# Side-chain preferences at a nanobody interface with a RelE/StbE toxin

The starting design is a 115-residue nanobody directed at a type II toxin-antitoxin mRNA interferase toxin of the RelE/StbE family, from unclassified Candidatus Peregrinibacteria.

Target sequence: MKKFIERTRKFEKSFGKLNIKTQKLFIKKLGIFIDNEHSPSLKTHKLNGKQNNEYAFSVTDDIRAIYEKRLQKEKEILVFKFVDIGGHNKVY

Starting design: QLQLVESGGGLVQAGGSMRLSCAASRNIILYTMGWHRQAPGKQRELVAKIDGLSTDYADSVKGRFTISRDNTKNTVYLQMNSLKVEDTAVYYCAADELFSGERYWGQGTQVTVSS

Numbering is sequential along each chain, following no antibody scheme. All structures and binding effects here are computed, not measured.

The nanobody sits across the target's strands and helices. In CDR3, F99 nestles among target R7, F11, F15, F26, I27 and L30, while binder L98 meets target I5 and R7. In CDR1, I29 and L30 together cover target K3, I5, L30 and I34. In CDR2, D51 forms a salt bridge with target R7, and L53 rests on target F4 and I77. From the framework, R69 lies against target F4, and N71 hydrogen-bonds to the backbone of target K3.

Each mutant derives from the best design so far, called the working design.

## 1. L98R

L98R gives much poorer predicted binding than the starting design. Leucine lies against target I5 and R7, with a backbone hydrogen bond to R7, whereas the mutant cannot be placed reliably. Arginine probably sacrifices nonpolar packing while bringing two positive charges together.

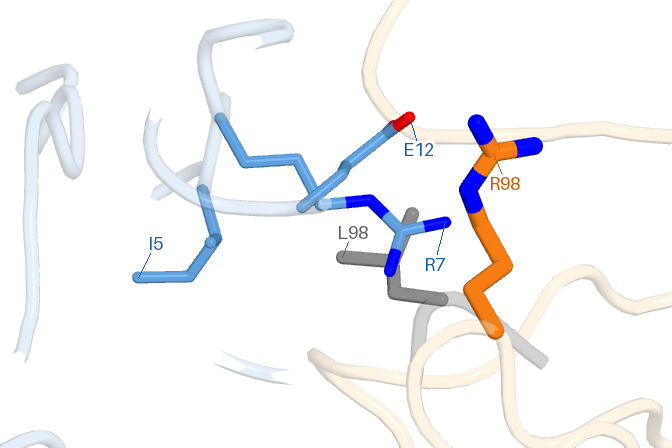
Binder edit L98R, with the old side chain in gray, the new one in orange, and target I5, R7 and E12 in blue. Only one of the repeated predictions is pictured each time, with dashes for its possible hydrogen bonds; the text goes by what most predictions agree on, which may be fewer bonds.

## 2. F99M

With F99M, predicted binding deteriorates sharply relative to the working design. The original ring fills a hydrophobic patch around target F11, F15 and F26, and no dependable pose emerges without it. Methionine is also nonpolar, which suggests that shape and rigidity matter too.

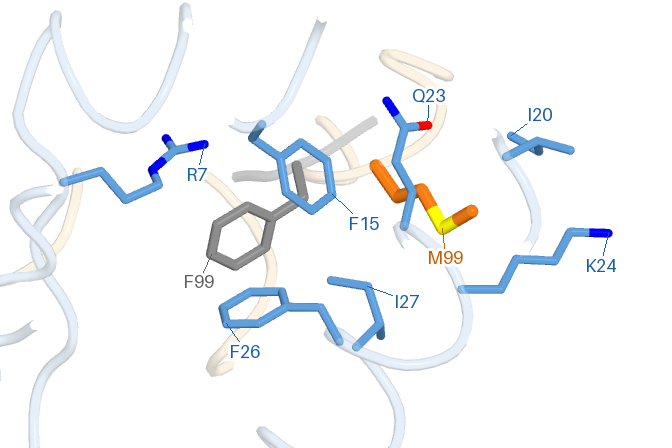
Binder edit F99M among target residues including F15, F26 and I27.

## 3. G52Y

The binder bearing G52Y is expected to engage the target far less tightly than the working design does. Glycine only grazes target F4, I5 and E6, and the mutant's placement is uncertain. There may be no room for a ring beside this strand.

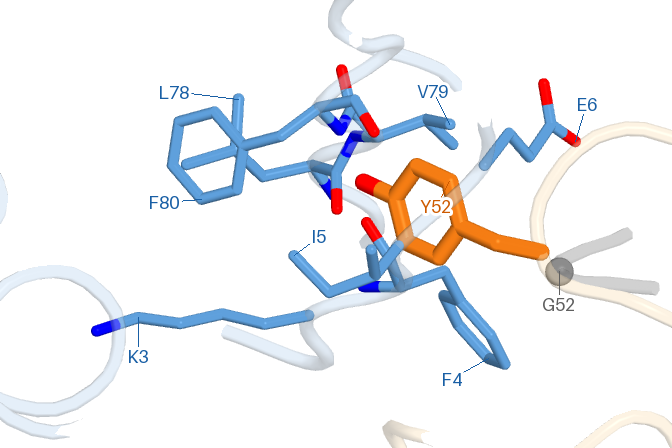
G52Y laid onto the earlier design's pose, near target residues including F4, I5 and E6.

## 4. T32I

In the T32I mutant, the modelled interaction is greatly strengthened, and the edit enters the working design. Threonine and isoleucine both merely brush target R7, and binder I29 loses its packing against target I5, so the contacts do not explain the gain. Isoleucine keeps threonine's β-branching without its hydroxyl, and might favor a useful CDR1 conformation.

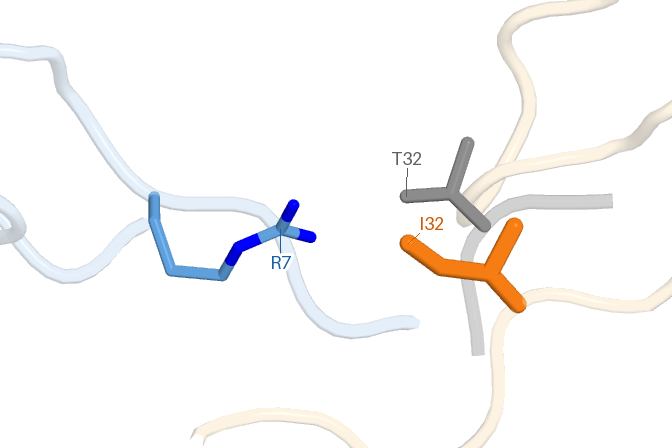
Binder edit T32I beside target R7.

## 5. I32W and F99I

Relative to the working design, I32W with F99I makes a much poorer predicted binder. A bulky indole replaces a side chain that skims target R7, while the ring facing the target's hydrophobic patch disappears. No reliable pose results, and either edit could be responsible.

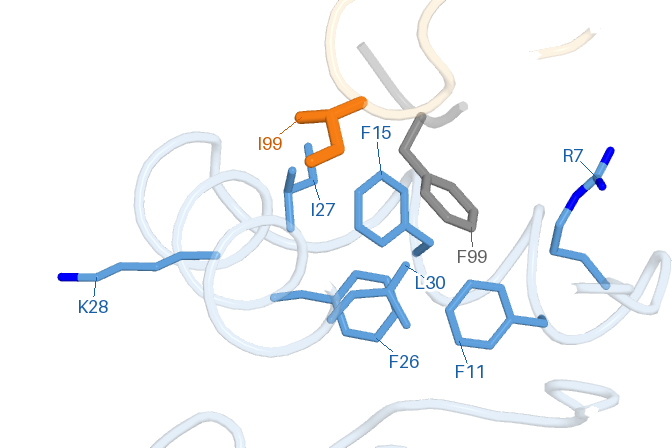
F99I laid onto the earlier design's pose, among target residues including F11, F15 and F26.

## 6. L30S and D51Q

Together, L30S and D51Q give much weaker predicted binding. Serine keeps no stable contact where leucine covered target L30 and I34, and glutamine reduces the salt bridge with target R7 to a glancing touch. Binder I29 gains packing against target F4, apparently too little to offset the combined loss of nonpolar surface and charge pairing.

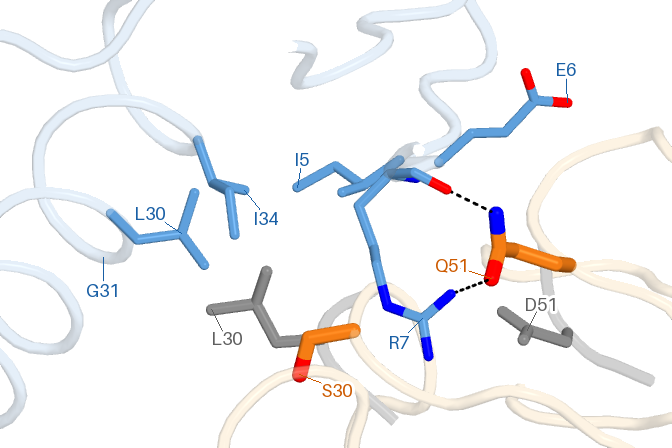
Binder edits L30S and D51Q, with target residues including R7, L30 and I34.

## 7. D51W and F99E

With D51W and F99E, computed binding falls far below that of the working design. The mutant has no trustworthy pose. Tryptophan cannot keep the salt bridge to target R7, and glutamate would be costly to bury among the target's phenylalanines, so both edits may contribute.

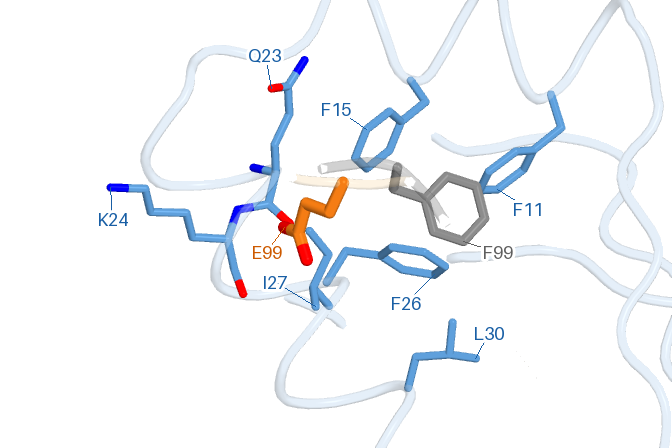
F99E laid onto the earlier design's pose, with target residues including F11, F15 and F26.

## 8. L53F

The L53F binder is predicted to hold the target far less tightly than the working design does. Leucine fits against target F4 and I77, but the phenylalanine mutant finds no convincing placement. The larger, flatter side chain probably fits poorly despite being hydrophobic.

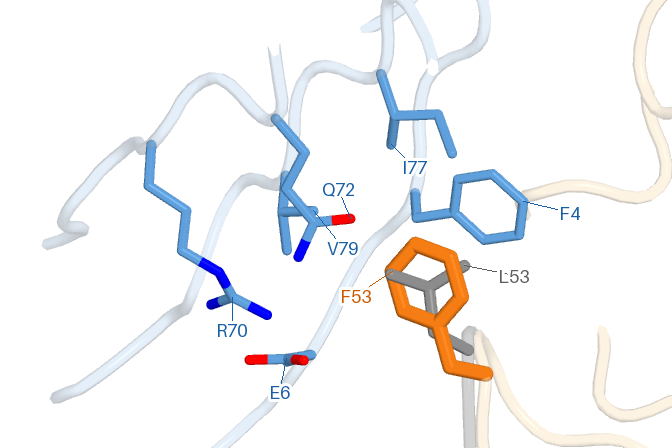
Binder edit L53F near target residues including F4, I77 and V79.

## 9. I29Y

In the I29Y mutant, the predicted interaction is greatly weakened. Tyrosine retains the contact with target I34, but binder L30 exchanges target I34 for I27, and binder F99 loses target L30. The ring seems to be accommodated at the expense of neighboring packing.

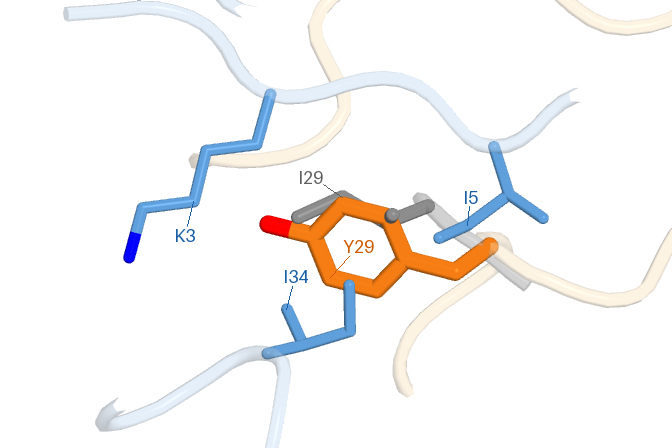
Binder edit I29Y with target K3, I5 and I34.

## 10. L30F and L98I

Compared with the working design, L30F with L98I yields a far poorer modelled binder. Phenylalanine keeps target L30 and I34 and adds I5, while isoleucine keeps target R7 and loses I5. Binder I29 also gains target F4 and I5. Added contacts evidently need not mean a better fit, and neither edit can be blamed alone.

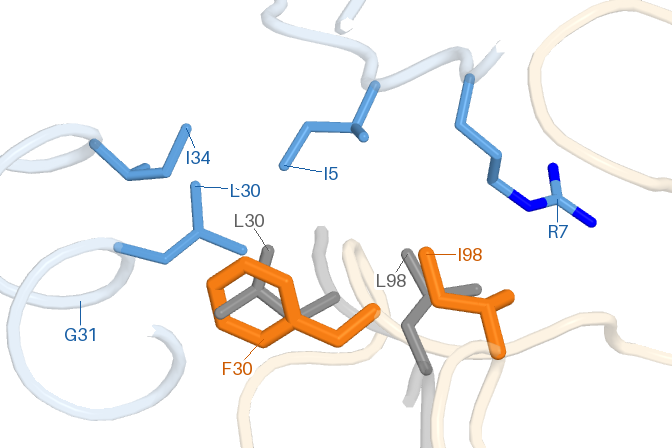
Binder edits L30F and L98I, with target residues including I5, R7 and I34.

## 11. G52F

G52F gives much poorer predicted binding. Glycine lightly touches target F4 and I5, and its replacement leaves the pose unresolved. Since tyrosine fares similarly, ring bulk is a likelier cause than tyrosine's hydroxyl.

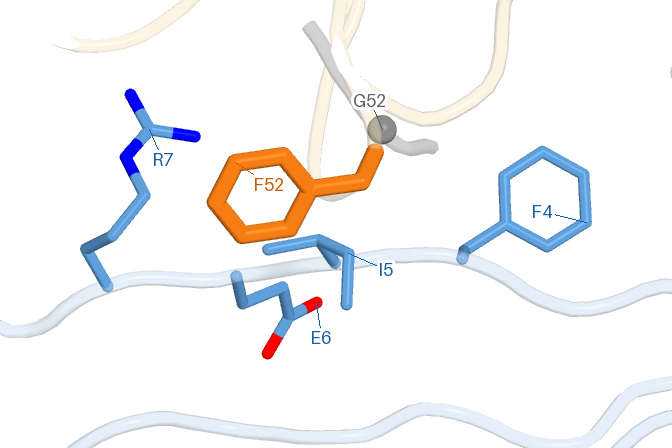
G52F laid onto the earlier design's pose, beside target F4, I5, E6 and R7.

## 12. L53D

With L53D, expected binding deteriorates steeply. Leucine's packing against target F4 and I77 gives way to an uncertain pose, plausibly because a short, charged side chain suits that nonpolar surface badly. Together with L53F, this suggests that both shape and hydrophobicity count here.

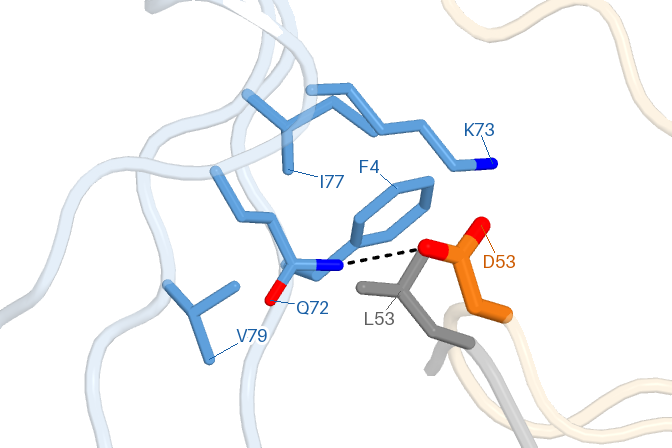
Binder edit L53D near target residues including F4, Q72 and I77.

## 13. L30V and D51E

The binder bearing L30V and D51E is predicted to engage the target about as tightly as the working design, and neither edit is kept. The shorter valine only grazes target L30 and I34. Glutamate preserves the salt bridge to target R7, hydrogen-bonds to its backbone and meets target E6.

Elsewhere, binder I29 regains target I5, and the backbones of binder G52 and L53 hydrogen-bond to target I5 and E6, respectively. These gains may balance valine's looser packing.

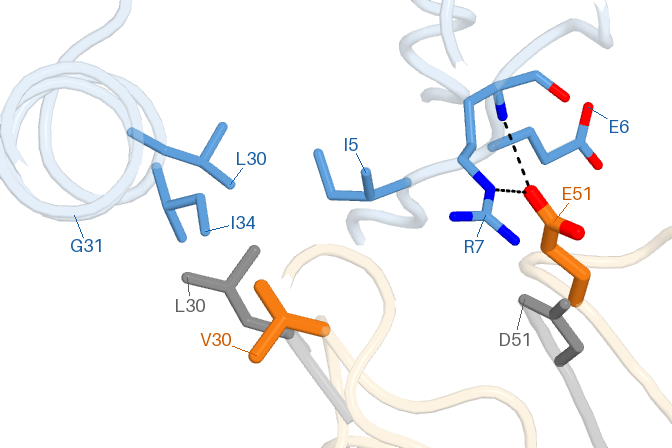
Binder edits D51E and L30V, with target residues including E6, R7, L30 and I34.

## 14. L98A and F99I

In the mutant combining L98A and F99I, the computed interaction is severely weakened. Both CDR3 side chains shrink, and no reliable pose remains. Less coverage of target I5, R7 and the hydrophobic patch is a likely cause, though the two effects cannot be separated.

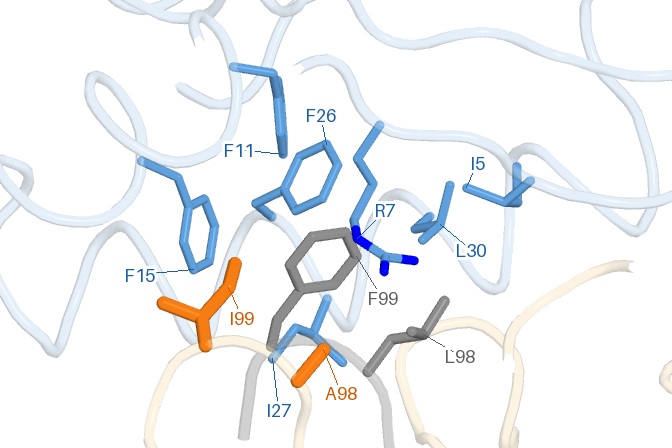
Binder edits F99I and L98A, with target residues including I5, R7, F15 and F26.

## 15. E97F and L98I

E97F with L98I makes a better predicted binder, and both edits join T32I in the working design. Glutamate has no lasting target contact, whereas phenylalanine reaches target I27. Isoleucine keeps target R7 but releases I5, which binder I29 and L30 now cover; binder I29 also gains target F4.

The new nonpolar contact is a plausible source of the gain, particularly as L98I also appears in the much poorer L30F mutant, but neither edit is tested alone.

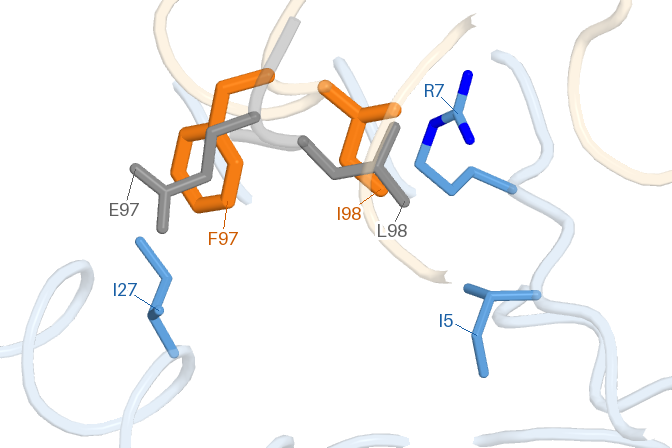
Binder edits L98I and E97F with target I5, R7 and I27.

## 16. L53I and F99Y

L53I and F99Y together give far poorer predicted binding. Beforehand, leucine meets target F4, and phenylalanine meets target F15, F26, I27 and L30; afterwards, the placement is uncertain. Although both edits are conservative, a shifted branch point or a buried hydroxyl could upset a close fit.

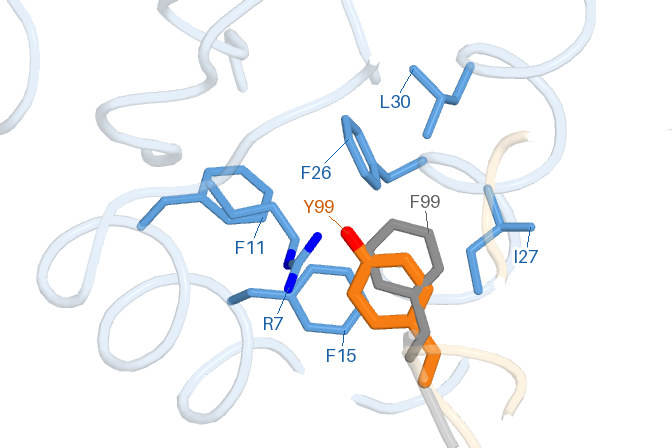
F99Y laid onto the earlier design's pose, among target residues including F15, F26, I27 and L30.

## 17. I29Y and L53F

With I29Y and L53F, modelled binding drops far below that of the working design. Rings replace the isoleucine spanning target K3, F4, I5 and I34 and the leucine against target F4, leaving no credible pose. Each edit is unfavorable alone in the earlier background, and crowding may again be responsible.

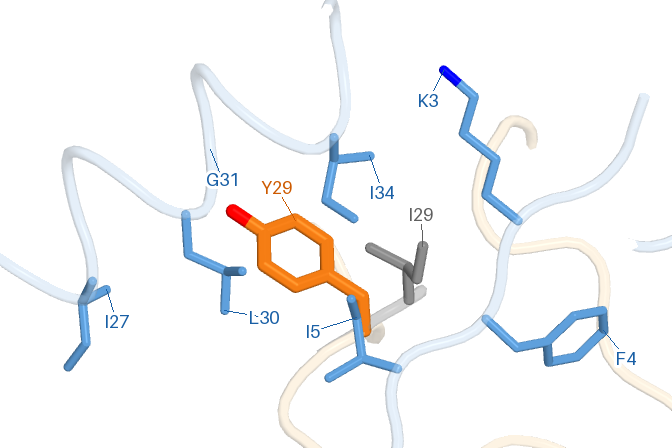
Binder edit I29Y near target residues including K3, F4, I5 and I34.

## 18. L30Y and D51K

The binder bearing L30Y and D51K is expected to engage the target far less tightly than the working design does. Tyrosine keeps target I5 and L30 but loses I34, and lysine puts a positive charge beside target R7 in place of the salt bridge. Binder I29 and N71 also lose their hold on target K3.

Binder I98 and F99 gain target I5, and the former adds a backbone hydrogen bond to target R7. Repulsion and disturbed CDR1 packing probably outweigh these additions.

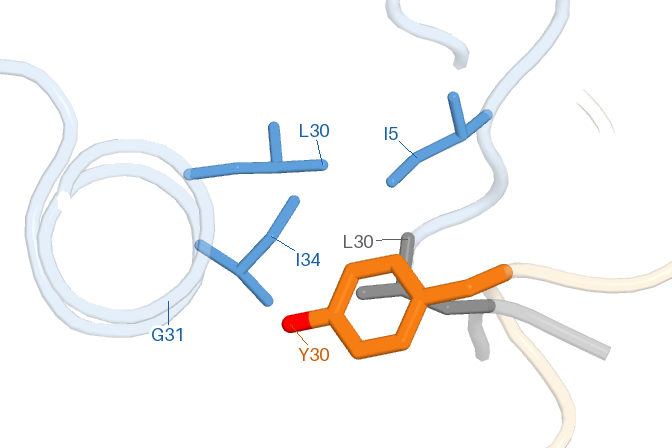
Binder edit L30Y with target I5, L30, G31 and I34.

## The resulting design and what the target favors

The best design carries T32I, E97F and L98I. It is predicted to bind far better than the starting design, with a confidently modelled interface.

Final design: QLQLVESGGGLVQAGGSMRLSCAASRNIILYIMGWHRQAPGKQRELVAKIDGLSTDYADSVKGRFTISRDNTKNTVYLQMNSLKVEDTAVYYCAADFIFSGERYWGQGTQVTVSS

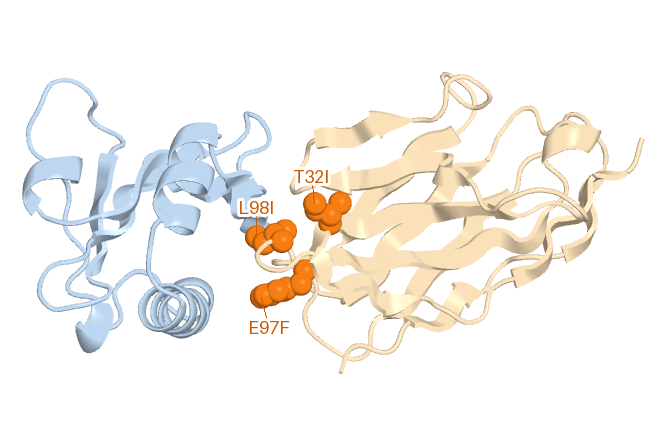
The whole final complex, with the target in pale blue, the binder in pale orange, and side chains that differ from the start as orange spheres.

The predictions favor a closely fitted hydrophobic surface with an acidic partner for target R7. On the binder, that means phenylalanine at 99 against the helical patch, isoleucine at 29, and leucine at 30 and 53. Position 51 suits aspartate, with glutamate tolerated alongside L30V. Isoleucine is favored at 32 despite little direct contact, and F97 with I98 is favored as a pair. Framework R69 and N71 add contacts whose importance is untested.

The predictions argue against rings at binder positions 29, 52 and 53, aspartate at 53, arginine at 98, and even a nonpolar replacement for F99. On evidence from paired edits only, they also discourage serine or aromatic residues at binder position 30 and loss of the negative charge at 51.